Student: The target is a putative transposase from Clostridia, a YhgA-like domain-containing protein: MVEFRGRPVHTFPYLVIRLWEYAEAIASGELRELAPLLILLTEEKEEKVLARSRELILASRDEKWRANALSAAITVARRYFPKELLLKFFREELRMLHEADIVQDWINEGFEKGMEKGIEKGIEKGEVRAIREDIVDMLSERLGMVKTGIGKKLAAIDDPAVLRSLHRKSIKVESVEEFSRLLEKV

The starting minibinder is: QSRPKISKDDAAAILEQFARSLPPGFRARFDLPDDNGDVVSFLVEVNEDGSATVTELTEEEIEALQ

Here is the predicted structure of the unmutated complex.
């Protein structure tokens, strides 16, 4: 029996993974599904870590998973290693990905450009989402509860410049109805 | 104890790409240290159709999940 100040242990609705704690379990193969992230989690960014991630991924018989996992591993590795090194190190795996029908979208975009484009798209999505939330928060703080119609209209706007303009206007409008009329002019 | 660091924007992009390798129904909170050493949390969910969402969580959202 363990007595830890009498505090109850709460069960989270989701599994919580503090990634920095799992490098050994990943490297051992116990958490093989996380192999693409291994190089992110080691202090030393060495090729032997890339080799271990590759070994863990290639041990799987699931071709679709292997393709996705290899793409993710190379994407993570690009943070720490020059492109030319990764092209040489992963030469056979890149050839395998190029020939696999199951990853057509990545092959069609070029592996290296597809990785860069995916990162850029992720950054753009986060920016747009954050501005939309800032607008709703500003209106709610200043003017009270925001009707669901404004949120739906904001979700249809993907241009960060337009959203930033609307955010600035949300500071000045005197009513939610005034803001709604501005949305109709967008 | 030294922990690897990553900007939260780069972490979100990596987790979005990585989530494509996860099985349908996967659901977990991933914690990572950002460039300042502060913990950033992402909820990673893979829908039954294989599509994935990665959502940065605020401290209030993390508490709400308890």
């Amino acid at each position: 029996m363990v007595e830890f100040r009498g505090r109850p242990v709460h069960t989270f609705p989701y599994l919580v993974i503090r990634l920095w704690e799992y490098a050994e379990a990943i490297a051992s193969g116990e958490l093989r599904e996380l192999a693409p992230l291994l190089i992110l989690l080691t202090e030393e960014k060495e090729e032997k870590v890339l080799a271990r991630s590759r070994e863990l991924i290639l041990a799987s018989r699931d071709e679709k998973w292997r393709a996705n996992a290899l793409s993710a591993a190379i994407t993570v590795a690009r943070r720490y290693f020059p492109k030319e090194l990764l092209l040489k190190f992963f030469r056979e795996e890149l050839r395998m990905l190029h020939e696999a029908d199951i990853v057509q979208d990545w092959i069609n975009e070029g592996f290296e450009k597809g990785m860069e484009k995916g990162i850029e798209k992720g950054i753009e999505k986060g920016e747009v989402r954050a501005i939309r939330e800032d607008i709703v928060d500003m209106l709610s703080e200043r003017l009270g509860m925001v009707k669901t119609g404004i949120g739906k209209k904001l979700a249809a706007i993907d241009d960060p410049a337009v959203l930033r303009s609307l955010h600035r206007k949300s500071i000045k409008v005197e009513s939610v109805e005034e803001f709604s009329r501005l949305l109709e002019k967008v | 104890q030294s922990r690897p660091k990553i900007s939260k924007d780069d972490a979100a992009a990596i987790l979005e790409q990585f989530a494509r390798s996860l099985p349908p129904g996967f659901r977990a909170r991933f914690d990572l240290p950002d460039d300042n050493g502060d913990v950033v949390s992402f909820l990673v969910e893979v829908n039954e159709d294989g599509s994935a969402t990665v959502t940065e969580l605020t401290e209030e959202e993390i508490e709400a999940l308890q």

Tutor: Nothing here is measured; all structures and binding outcomes are computed predictions.

Student: Do Gln1→Ser, Ser2→Pro and Ala13→Glu improve or worsen binding?

Tutor: They improve predicted binding, and this design becomes the parent. In the binder's first helix, Ala13 has no steady contact, whereas Glu13 meets target Thr75 and forms salt bridges with target Arg78 and Arg79. That charge pairing probably contributes. Binder Pro2 trades a hydrogen bond to target Glu43 for packing, and position 1 stays uninvolved.

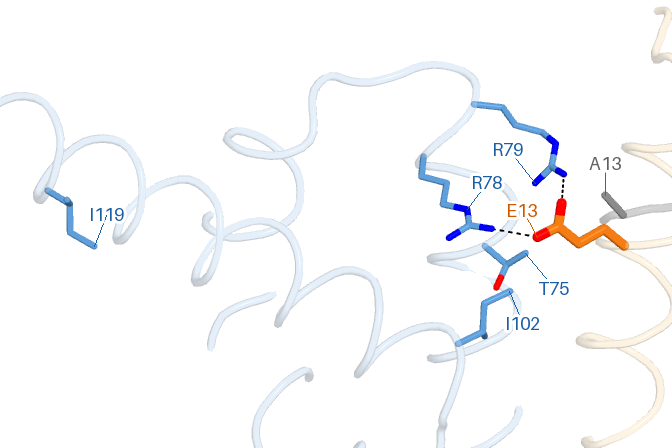
Ala13→Glu with target Thr75, Arg78 and Arg79; the old side chain is gray, the new orange and the target's residues blue. Each close-up shows one of several predicted models, with close polar atoms joined by dashes; the description keeps to bonds found in a majority of the models.

Student: Before I order Arg3→Leu, Asp10→Asn and Glu61→Lys, do they hurt binding?

Tutor: Yes, predicted binding suffers. Neutral Asn10 loses the first helix's Asp10 salt bridge to target Arg79. In the second helix, Lys61 gives up target Phe4 and a bridge to target Arg5. Leu3 still touches target Trp20, so the lost acids are the likelier cause.

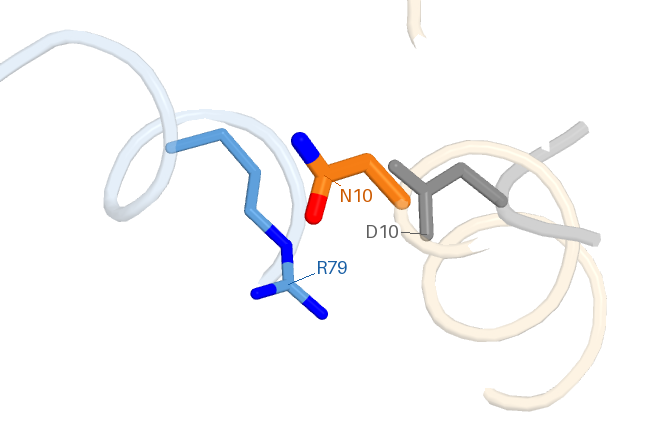
Asp10→Asn beside target Arg79.

Student: With Phe18→Ile, Arg20→Tyr and Leu57→Tyr, is binding increased, decreased or unchanged?

Tutor: Greatly decreased, in the prediction. Binder Phe18 spans a hydrophobic patch of target Leu34, Pro36 and Leu37; the smaller isoleucine misses Leu34. Binder Tyr20 loses a backbone hydrogen bond to target Asn68, and loop residue 57 leaves target Phe4. Any of these could matter.

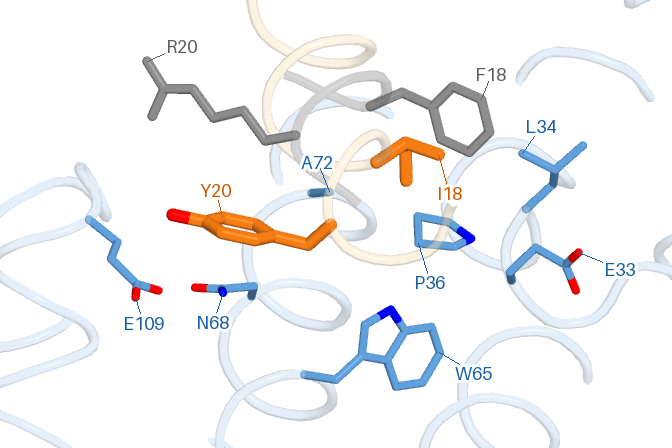
Phe18→Ile and Arg20→Tyr with target Leu34, Pro36 and Asn68.

Student: If we introduce Ile14→Met, Ala28→Val and Leu57→Asp, should the binder improve?

Tutor: No, expect a steep decline. Binder positions 14 and 28 keep their partners, but Asp57 loses target Phe4. A charge is plausibly a poor substitute for leucine against that ring, though the other mutations may also fit badly.

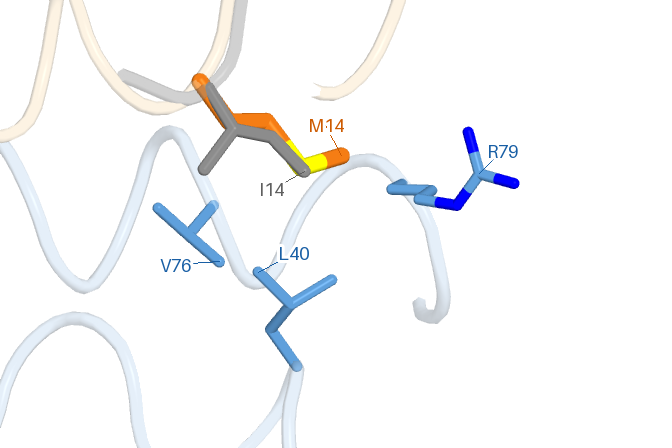
Ile14→Met with target Leu40, Val76 and Arg79, the old binder overlaid on the new pose.

Student: Give a verdict on Gln17→Glu and Arg20→Lys: tighter, looser or the same?

Tutor: Tighter, as modelled, making this the parent. In the first helix, Glu17 keeps glutamine's contacts, adds a hydrogen bond to target Ser71 and reaches target Ile102. Lys20 holds target Asn68 as arginine does, so the carboxylate, a good hydrogen-bond acceptor, seems the likelier contributor.

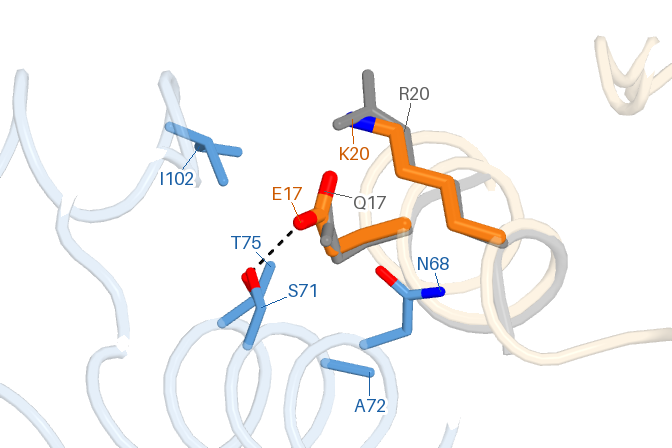
Gln17→Glu and Arg20→Lys with target Asn68, Ser71 and Ile102.

Student: Is Ser21→Tyr with Arg27→Lys and Phe30→Leu a gain-of-binding design?

Tutor: No, it loses much of its predicted binding. Binder Tyr21 drops the backbone hydrogen bond to target Trp65, and binder Glu17 loses target Ser71, suggesting that the bulky ring displaces the helix. On the first strand, Lys27 shifts from target Phe12 to Tyr14, while Leu30 keeps its partners.

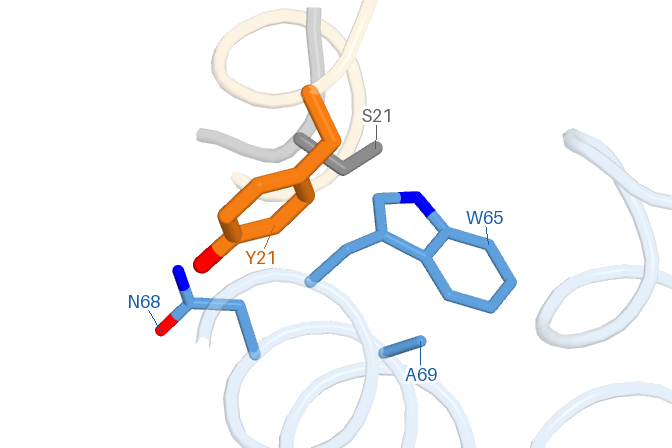
Ser21→Tyr with target Trp65, Asn68 and Ala69.

Student: Can you tell me whether Pro4→Trp, Arg29→Ile and Val39→Trp improve or worsen binding?

Tutor: They worsen it, by prediction. Binder positions 29 and 39 keep their contacts. Loop residue Trp4 reaches target Trp20, which binder Trp39 also touches, and binder Asp31 loses its backbone pairing with target Leu19. The large rings may crowd this area.

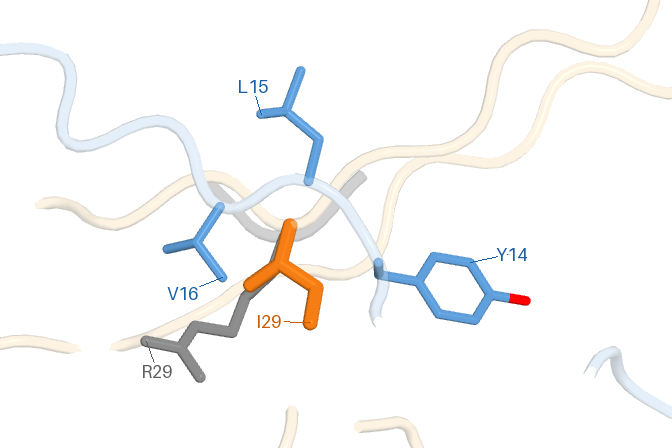
Arg29→Ile with target Tyr14, Leu15 and Val16.

Student: Before Asp10→Leu, Arg29→Met and Phe30→Gly go on the order sheet, do they hurt binding?

Tutor: Yes, predicted binding suffers badly. No reliable complex emerges, so the new contacts are unknown. Removing the parent's Asp10 bridge to target Arg79 and its Phe30 ring against target Ile17 and Leu19 may be responsible; glycine also tends to destabilize strands.

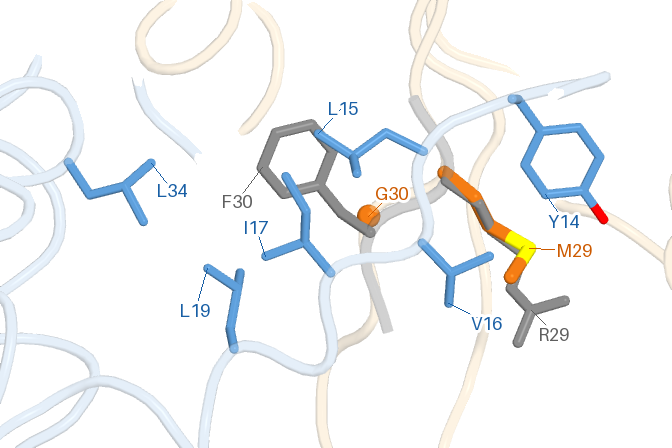
Arg29→Met and Phe30→Gly overlaid on the parent's pose, with target Val16, Ile17 and Leu19.

Student: Classify binding after Glu13→Lys, Phe30→Tyr and Gln66→Ile: increased, decreased or unchanged?

Tutor: Decreased, as computed. Binder Lys13 loses target Thr75, Ile102 and the Arg78 salt bridge, plausibly through charge repulsion. Tyr30 retains its hydrophobic partners, though it brings a polar hydroxyl, and the terminal residue stays off the target.

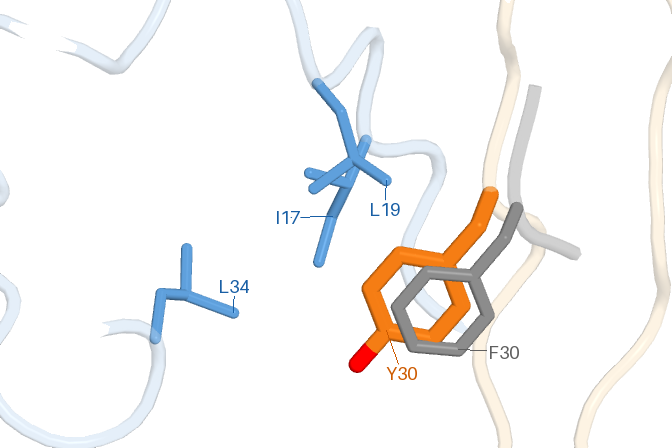
Phe30→Tyr with target Ile17, Leu19 and Leu34.

Student: Should we expect improvement from Asp10→Trp, Arg27→Phe and Gln66→Leu?

Tutor: No, expect a decline. Binder Trp10 lies against target Val76, Arg78 and Arg79 but cannot form a salt bridge, so extra surface may not replace charge. Phe27 also moves from target Phe12 to Tyr14, while position 66 remains free.

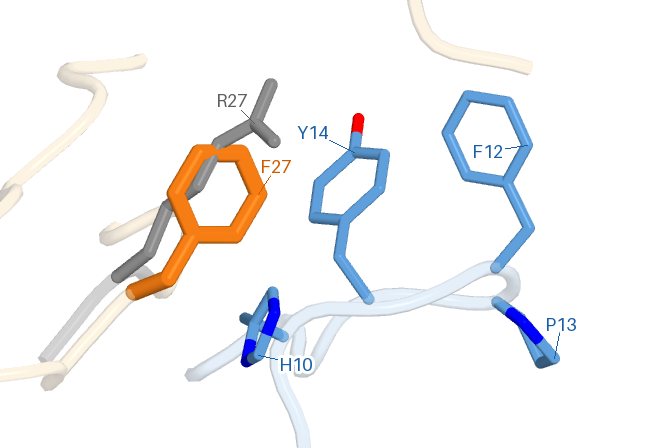
Arg27→Phe with target Phe12 and Tyr14.

Student: Tighter, looser or the same with Glu17→Pro and Asp31→Ser?

Tutor: Far looser, in the prediction. Binder Pro17 loses the hydrogen bond to target Ser71 and only grazes target Ala72 and Thr75; proline probably distorts the helix too. Ser31 preserves aspartate's contacts, including backbone pairing with target Ile17 and Leu19.

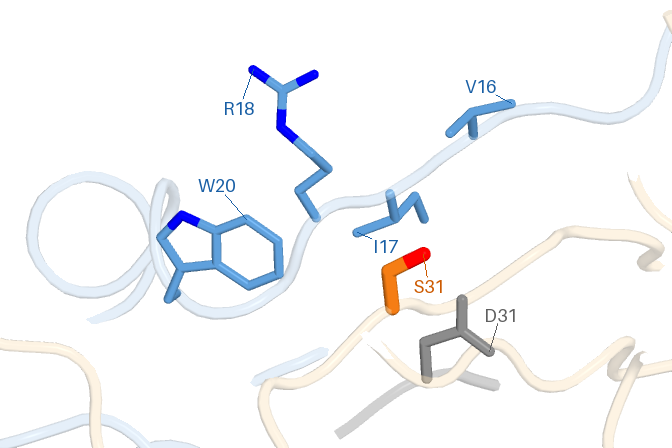
Asp31→Ser with target Ile17, Arg18 and Trp20.

Student: Do Arg3→Lys, Pro33→Ala and Leu65→Lys count as a gain of binding?

Tutor: No, predicted binding is about the same, and the parent stays. Binder Ala33 loses target Trp20, but Lys3 still touches it, and Lys65 keeps target Tyr14. Lysine's long hydrocarbon stem may stand in for leucine there.

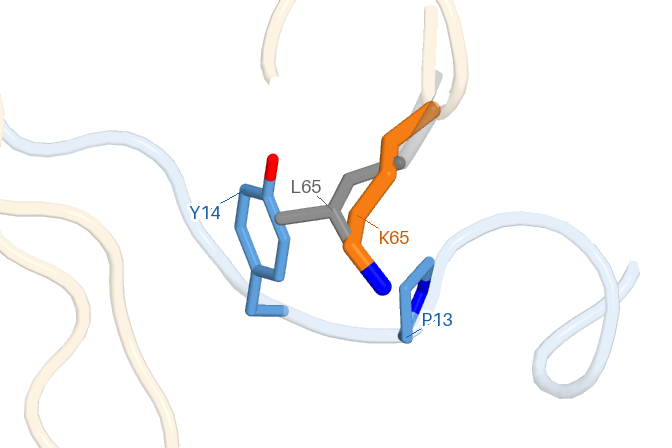
Leu65→Lys with target Pro13 and Tyr14.

Student: Can you tell me whether Pro4→Leu, Ile62→His and Leu65→Ile improve or worsen binding to the target?

Tutor: They worsen it, as modelled. Binder Leu4 trades target Thr42 for Leu40, and neighboring Arg3 loses target Trp20, perhaps because the loop loses proline's rigidity. Binder Ile65 keeps target Tyr14, though binder Arg29 loses it. Position 62 has no steady target contact to explain any effect.

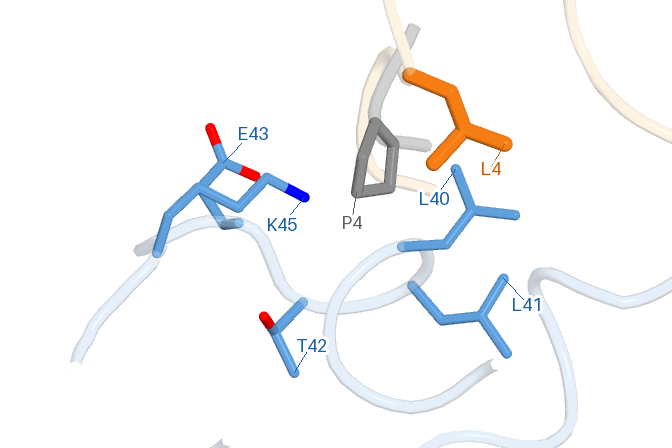
Pro4→Leu with target Leu40, Leu41 and Thr42.

Student: Before I order Ser21→Thr, Ala28→Gly and Pro33→Phe, do they hurt binding?

Tutor: No, they are predicted to help, and this becomes the parent. Binder Thr21 keeps the backbone hydrogen bond to target Trp65 and adds packing against target Trp65 and Ala69, plausibly through its extra methyl. Phe33 offers target Trp20 an aromatic partner in place of proline. Gly28 largely releases target Leu15, which binder Phe26 now touches. The credit cannot be divided among them.

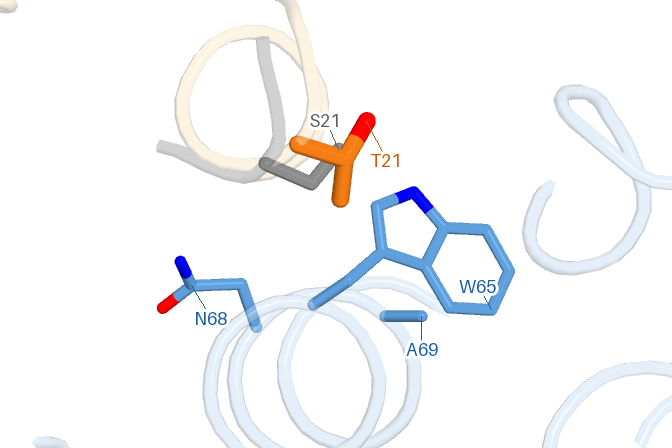
Ser21→Thr with target Trp65, Asn68 and Ala69.

Student: Is binding increased, decreased or unchanged by Asp10→Leu, Glu17→Thr and Glu56→Gln?

Tutor: Decreased, by prediction. Binder Leu10 touches target Arg79 without a salt bridge, and binder Glu13 loses its bridge to target Arg78. The shorter Thr17 keeps only target Ala72, losing Ser71 and Thr75. Binder Glu56 only brushes target Arg5 in the parent, so the helix mutations probably matter more.

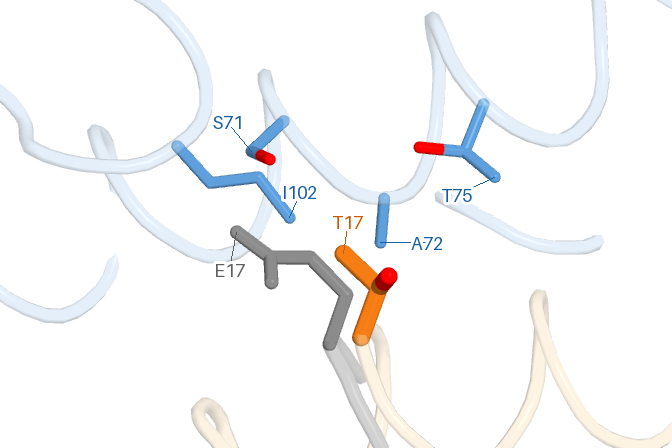
Glu17→Thr with target Ser71, Ala72 and Thr75.

Student: Which design is best overall?

Tutor: The one carrying Gln1→Ser, Ser2→Pro, Ala13→Glu, Gln17→Glu, Arg20→Lys, Ser21→Thr, Ala28→Gly and Pro33→Phe. It is predicted to be far better than the start, with a confidently modelled interface: SPRPKISKDDAAEILEEFAKTLPPGFRGRFDLFDDNGDVVSFLVEVNEDGSATVTELTEEEIEALQ

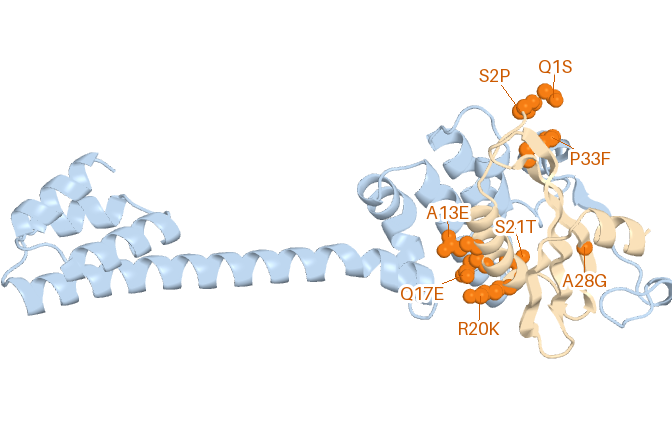
The final complex, with the target pale blue, the binder pale orange and side chains that differ from the start as orange spheres.

Student: What does this target want from a binder?

Tutor: The mutations come in groups, so individual preferences are inferences. Along the binder's first helix, the predictions favor acids: Asp10 and Glu13 for target Arg79 and Arg78, and Glu17 for target Ser71. They also favor Phe18 on the hydrophobic patch and a compact threonine at 21.

The binder's first strand pairs its backbone with target Leu15, Ile17 and Leu19, and fares best with phenylalanines at 30 and 33. Elsewhere, the predictions favor keeping binder Pro4, hydrophobic Leu57 against target Phe4, and acidic Glu61 beside target Arg5. They disfavor neutralizing or reversing those acids, proline at 17, a bulky ring at 21, and shrinking Phe18 or Phe30.